Researcher: The binder covers a surface of the Naegleria GyrI-like small molecule binding domain-containing protein where helices and strands supply aromatic side chains, with acidic ones among them.

The target is: MSSHTQTTTKIDIPSPTLVTLPQKFFLGIKRNHVSLVSGNFGEWIQETYRQAIEAIPQLEYKAQTSIPIAFYHRFGSHEDVDLENAIFVDLNELGVSVQQVKEKLKELNHNAKNKMEINSIENGEYLTLRFVGPYDMLEQVWSKFMKSMEELQYEMAGPCWEEYWNSPTEVKSPNELITVLYQKVAPKKK

The starting minibinder is: MKMTEEELKEEVKKEVKELAERLDKLMESDDDDDDKRKERMIIILAMATLYIYLALYLFWKRRRQ

In silico complex, binder last:
């Protein structure tokens, strides 16, 4: 009997932790006012990550270590989200400057459907949570994340993002999915 | 067994519809407190993540090149 037939096994949702992150650069494609329920949302997601992964050989030969991420810059409604699909890049490991990447992106963007840009997260304090489990639990995971942020007396102070370390079509069980959550935070002023 | 791309698409579509309906019900109230705003964010995050995981099928295939 396979392990997935054990329905009484509970998936643990760990407590988030506070971390200090340095400035980190990423290649991203941003779209404002995205509708999650539009007929072309899924196609846009696929196209943007395809663009990102196909650009990596021209900037870096370590595509196998690139982790797809999504930044959430603004939450209006399910029909109005500012979203950015991205991958982190290590400019020091690449041996290039930000300006060199911008010049290369100008070339790649000339005929591209979506414009890719290089940006960074700020050095600062972030709350993070590494979750191992099925994606249909991410609602409960984010709920615990937000509750813990309040209990720790922190407030949201910038964007949040998710890192997707593996795929639901490649794991032996949904319980093996790895999603890492981040939220930029600052102490509550009250 | 591994889920096919088509099975994943249908699951995502169904789950997104259910989450959108929950969000619509949440927004029927005129309340605009912190708990409501956080719940809205959480539902939006769950909806977007379902589509992103679907899209990552192609990303992971190409990463293996």
């Amino acid at each position: 009997m396979s392990s997935h037939t054990q329905t009484t096994t509970k998936i643990d949702i760990p407590s988030p932790t506070l971390v200090t992150l340095p400035q980190k650069f990423f290649l991203g494609i941003k779209r404002n006012h995205v509708s999650l329920v539009s007929g072309n949302f899924g196609e846009w997601i696929q196209e943007t990550y395809r663009q990102a992964i196909e650009a990596i050989p021209q900037l870096e030969y370590k595509a196998q270590t690139s982790i797809p991420i999504a930044f959430y810059h603004r939450f209006g409604s399910h029909e109005d989200v500012d979203l950015e699909n991205a991958i982190f890049v290590d400019l020091n490991e690449l041996g290039v400057s930000v300006q060199q990447v911008k010049e290369k992106l100008k070339e790649l963007n000339h005929n591209a459907k979506n414009k890719m840009e290089i940006n960074s997260i700020e050095n600062g304090e972030y709350l993070t949570l590494r979750f191992v489990g099925p994606y249909d639990m991410l609602e409960q995971v984010w709920s615990k994340f937000m509750k813990s942020m309040e209990e720790l007396q922190y407030e949201m102070a910038g964007p949040c993002w998710e890192e997707y370390w593996n795929s639901p079509t490649e794991v032996k069980s949904p319980n093996e999915l790895i999603t890492v959550l981040y939220q930029k935070v600052a102490p509550k002023k009250k | 067994m591994k889920m096919t791309e088509e099975e994943l698409k249908e699951e995502v579509k169904k789950e997104v519809k259910e989450l959108a309906e929950r969000l619509d019900k949440l927004m029927e109230s005129d309340d605009d407190d912190d708990d409501k705003r956080k719940e809205r964010m959480i539902i939006i995050l769950a909806m977007a993540t379902l589509y992103i995981y679907l899209a990552l099928y192609l990303f992971w295939k190409r990463r293996r090149q």

Modeller: Most contacts come from the binder's second helix. Every structure here, and every gain, loss or tie, is computed rather than measured.

Researcher: Would you keep M41P/I44V or drop it?

Modeller: Drop it; predicted binding suffers. In helix 2, M41 lies against target F75 and M156, and I44 against target L36, F75 and S77. The mutant has no reliable pose. Proline may disrupt the helix and valine fills less space, but their effects can't be separated.

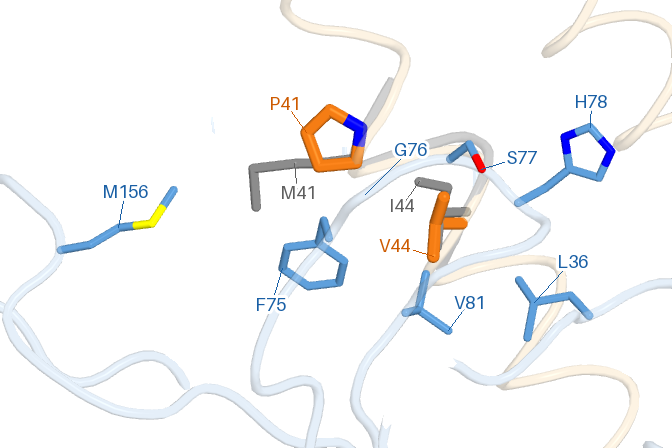
M41P/I44V near target L36, F75 and M156, with old side chains gray, new ones orange and target residues blue. The close-ups each come from a single predicted structure, whose polar contacts are dashed; some don't hold up in repeat predictions, and the text doesn't count them.

Researcher: Is I52T/W60Y going to bind worse?

Modeller: Yes, it's predicted to. Along helix 2, I52 meets target I45 and Y164, and W60 meets target P68 and S167. Again no convincing pose emerges. Polar threonine may suit that hydrophobic patch poorly, though either swap could be responsible.

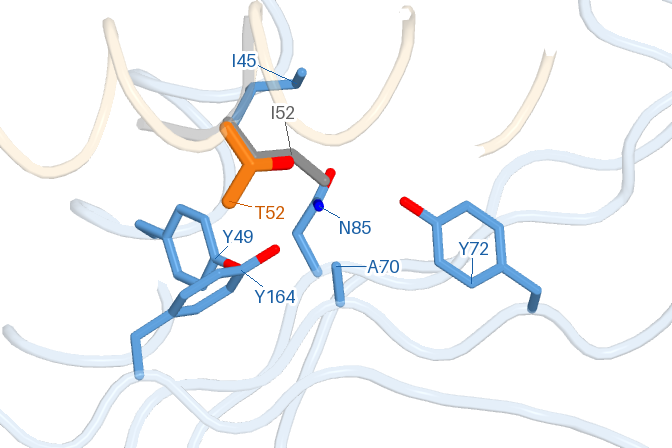
I52T with target I45, Y49 and Y164.

Researcher: Should I expect T49S/W60D to boost binding?

Modeller: Yes, a boost is predicted, making this the parent sequence. S49 keeps threonine's hydrogen bond to target E162 but sheds its packing against E162 and L138. D60 trades tryptophan's contacts for a hydrogen bond to target T169, despite sitting near acidic E170. Neither swap earns the credit alone.

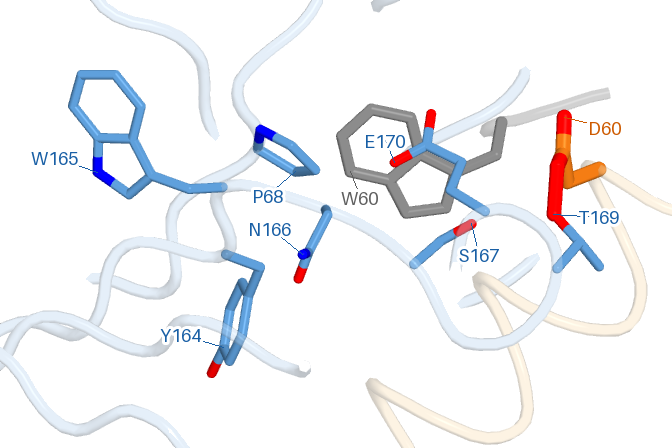
W60D with target P68, S167, T169 and E170.

Researcher: Where does Y51Q stand against the parent sequence?

Modeller: Ahead in the predictions, so it carries forward. Tyrosine in this helix 2 position rests on target F41. Glutamine preserves that contact and hydrogen-bonds to the backbone of target L36, which plausibly explains the gain.

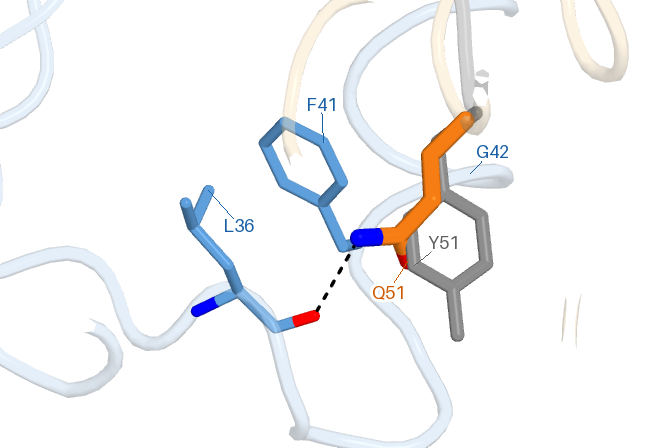
Y51Q with target L36, F41 and G42.

Researcher: Is I42F one to keep?

Modeller: No; predicted binding falls sharply. I42, in helix 2, nestles against target E139, W142, S143 and M146. Phenylalanine retains only W142 and S143, suggesting that a rigid ring fits this site badly.

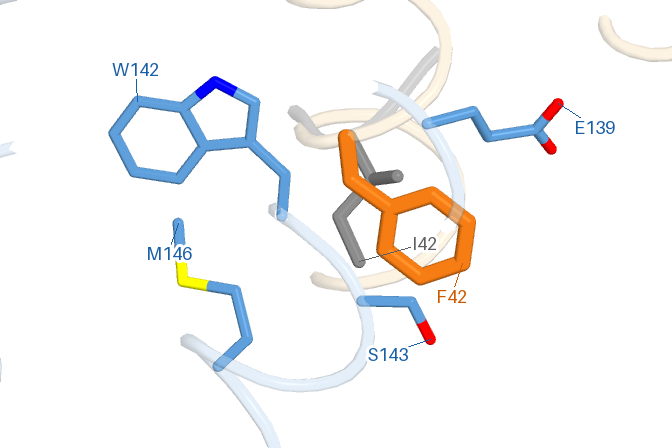
I42F with target E139, W142, S143 and M146.

Researcher: Will L8A bind worse?

Modeller: Yes, according to the model. L8, in helix 1, just grazes target Y135, and alanine makes no lasting contact. Losing that touch, or some support within the binder, may be the cost.

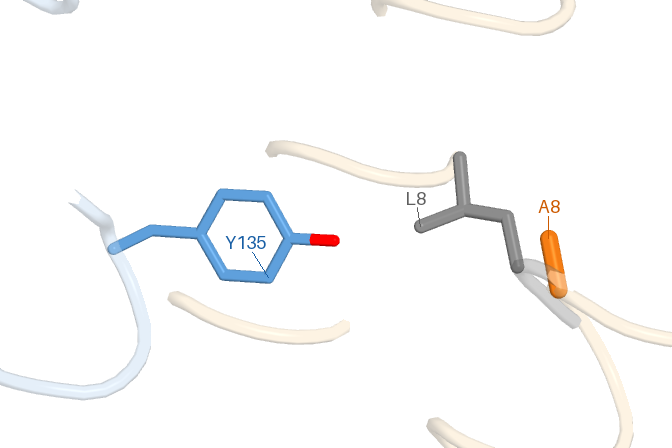
L8A with target Y135.

Researcher: Should A55Y boost binding?

Modeller: No, expect about the same, so alanine stays. This helix 2 position faces target G42 and I45. Tyrosine also reaches target Q46, so there seems to be room for bulk but little reward.

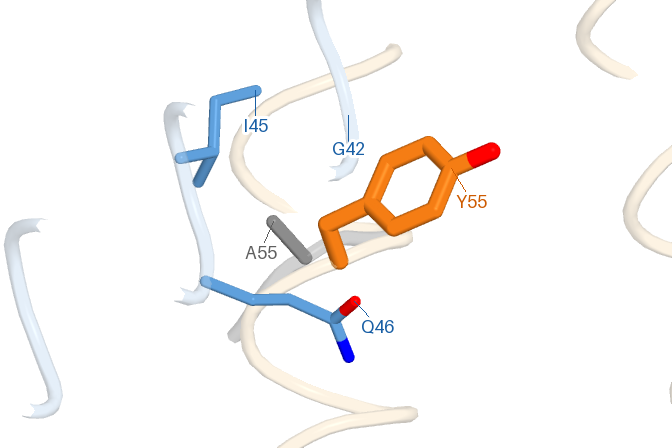
A55Y with target G42, I45 and Q46.

Researcher: How does S49T/Y57R compare with the parent sequence?

Modeller: It's predicted to fall far behind. Threonine regains its packing on target L138 and E162 and keeps the hydrogen bond. Further along helix 2, Y57 covers target P168 and T169, while arginine holds only P168. Losing the ring could matter, as could the restored methyl group; the pair leaves that open.

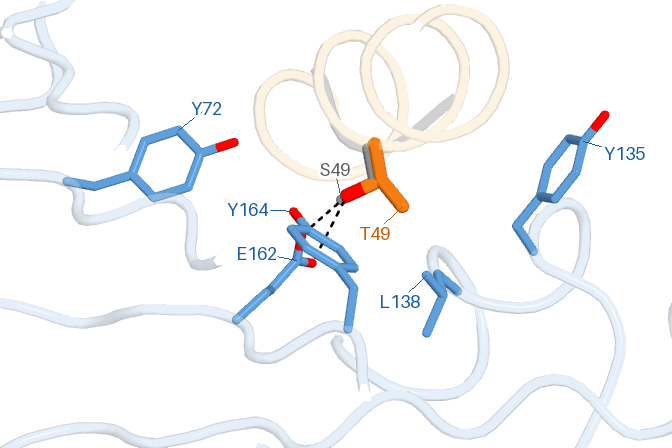
S49T with target L138, E162 and Y164.

Researcher: Keep or drop M41I/I43K?

Modeller: Drop it; modelled binding is much weaker. In helix 2, binder I41 loses methionine's hold on target F75 and M156 and only brushes H78. K43 gives up isoleucine's faint contact with target E139. The binder shifts, pulling its Y53 off target P168 and L177. Methionine's flexible reach may be needed, but the added charge could also hurt.

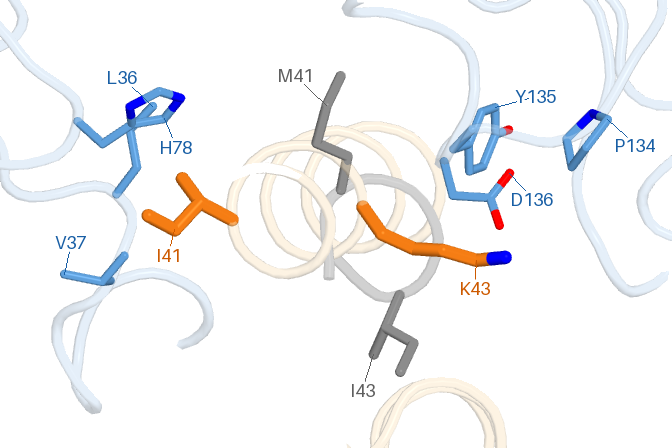
M41I/I43K, with the old binder laid onto the new pose, near target L36, H78 and Y135.

Researcher: Does R64E bind worse?

Modeller: No, it's predicted to bind better and becomes the parent sequence. At the end of helix 2, arginine leans on target T169, which glutamate scarcely reaches. Binder D60 recovers a hydrogen bond to T169, but does so in L8A and A55Y too, so the contacts don't explain the gain.

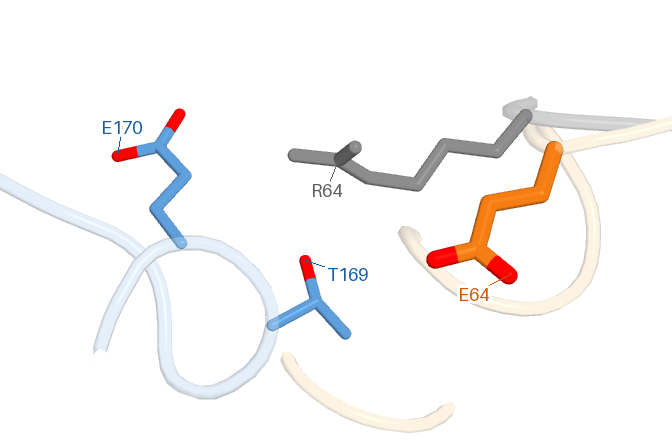
R64E with target T169 and E170.

Researcher: Can I expect a boost from L45I?

Modeller: No, expect no real change; leucine stays. Both side chains reach from helix 2 to target Y72, F75 and W142. That aromatic pocket apparently accepts either hydrophobic shape.

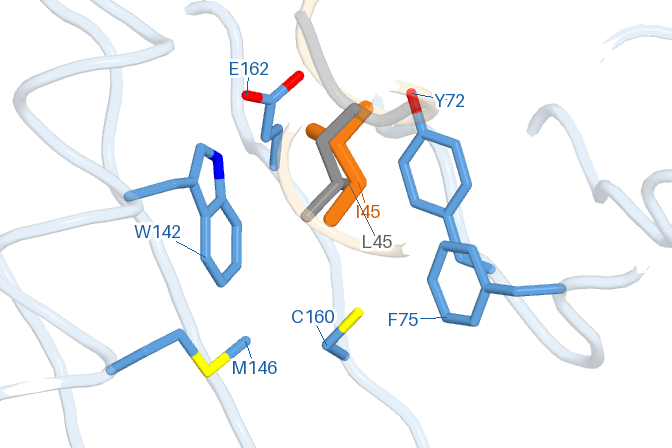
L45I with target Y72, F75 and W142.

Researcher: Where does V16T/L58F stand?

Modeller: Behind the parent sequence, as computed. In helix 1, V16 skims target L36, and threonine skims V37 too. In helix 2, either residue at 58 hardly reaches target Q46. Binder A48 loses target F41, but these marginal contacts offer no clear cause.

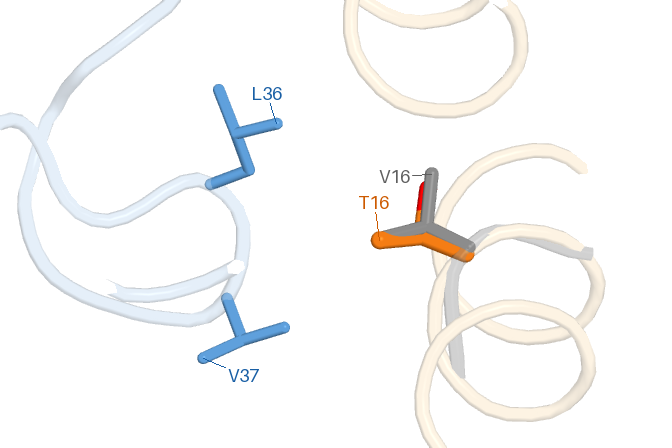
V16T with target L36 and V37.

Researcher: Would you keep K2N/L8F?

Modeller: Keep it; predicted binding improves, giving a new parent sequence. F8 settles against target Y135, which leucine only grazed. In the N-terminal loop, K2 has no stable contact, whereas N2 forms a backbone-to-backbone hydrogen bond with target K172. Binder M1 also pairs with the backbone of target P168 and V171 and rests on Y135. Ring packing and an anchored terminus may both contribute.

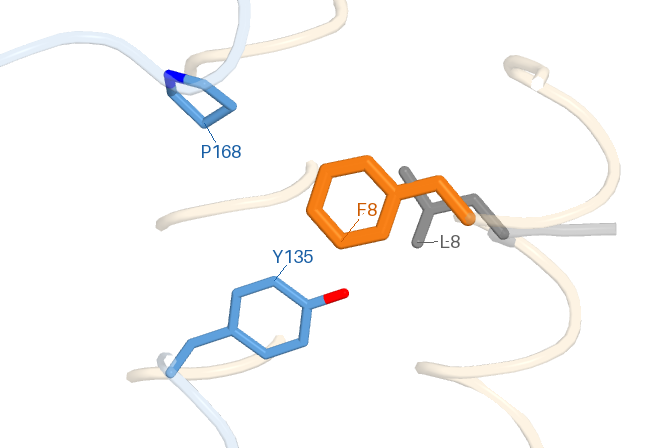
L8F with target Y135 and P168.

Researcher: Is F59Y going to bind worse?

Modeller: No, about equally in the model, so phenylalanine stays. Late in helix 2, F59 spreads across target Q46, Y49, R50 and I53. Tyrosine keeps only R50, which suggests the other contacts are dispensable.

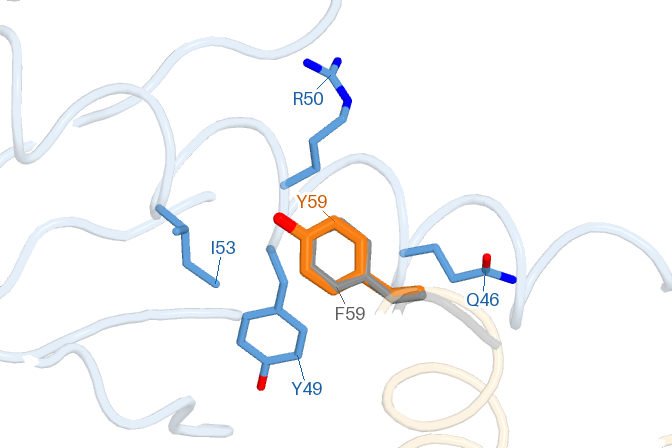
F59Y with target Q46, Y49, R50 and I53.

Researcher: Should I expect I44S/F59Y to boost binding?

Modeller: No, expect a steep decline. Binder I44 sits against target F75, S77 and V81. The mutant adopts another pose, with S44 at target P168 and Y59 at target F75, M146 and M156. Since F59Y alone is neutral, the likely cause is small, polar serine replacing a hydrophobic anchor.

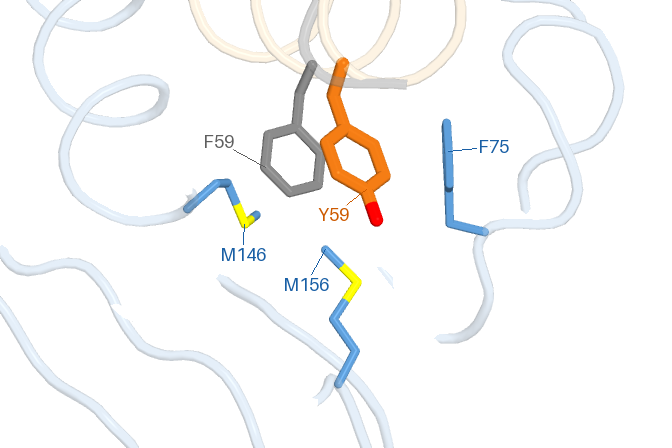
F59Y in the I44S/F59Y mutant, with the old binder laid onto the new pose, near target F75, M146 and M156.

Researcher: Where does F59L stand against the parent sequence?

Modeller: Level in predicted binding, so it isn't adopted. Leucine keeps target Y49 and R50 but loses Q46 and I53, while binder L58 picks up Q46. A ring seems unnecessary here.

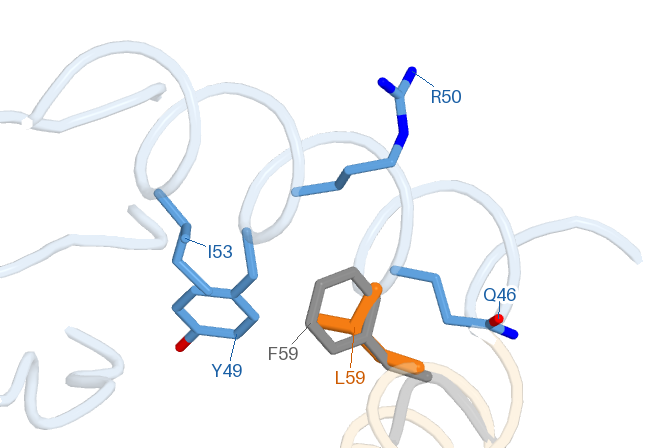
F59L with target Q46, Y49, R50 and I53.

Researcher: Would you keep F59I or drop it?

Modeller: Either way; predicted binding hardly shifts, and F59 remains. Isoleucine retains only target Q46 from phenylalanine's contacts, again suggesting a forgiving position.

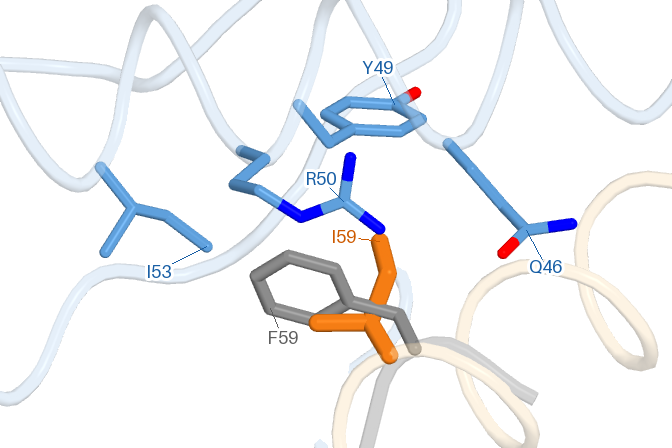
F59I with target Q46, Y49, R50 and I53.

Researcher: Which design is best overall?

Modeller: The one carrying K2N/L8F/T49S/Y51Q/W60D/R64E. It has a confidently modelled interface and is predicted to bind far better than the start.

Its sequence is: MNMTEEEFKEEVKKEVKELAERLDKLMESDDDDDDKRKERMIIILAMASLQIYLALYLFDKRREQ

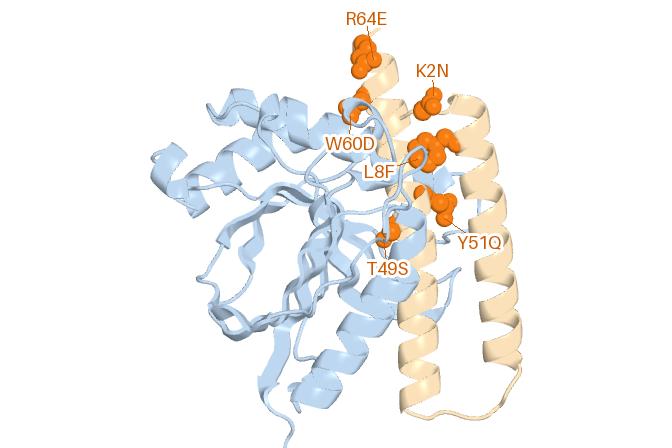
The whole final complex, with the target pale blue, the binder pale orange and side chains that differ from the start as orange spheres.

Researcher: So what does this target want from a binder?

Modeller: The predictions favor a hydrophobic face on helix 2. Binder M41, I42, I44 and leucine or isoleucine at 45 cover the target's F75 and W142 region, while binder I52, Y53, L56 and Y57 line the stretch around target Y164 and P168.

They also favor well-placed hydrogen bonds, from binder S49 to target E162 and from binder Q51 to the target's L36 backbone. Binder F8 against target Y135, an N-terminus paired with the target's backbone, and acidic residues at binder 60 and 64 complete the preferred design, though several of these arrive only in pairs.

Binder positions 55 and 59 tolerate the swaps tried without benefit. The predictions argue against phenylalanine at 42, alanine at 8 and probably serine at 44. Replacing binder M41, I52 or Y57 also looks risky, although that evidence comes from double mutants.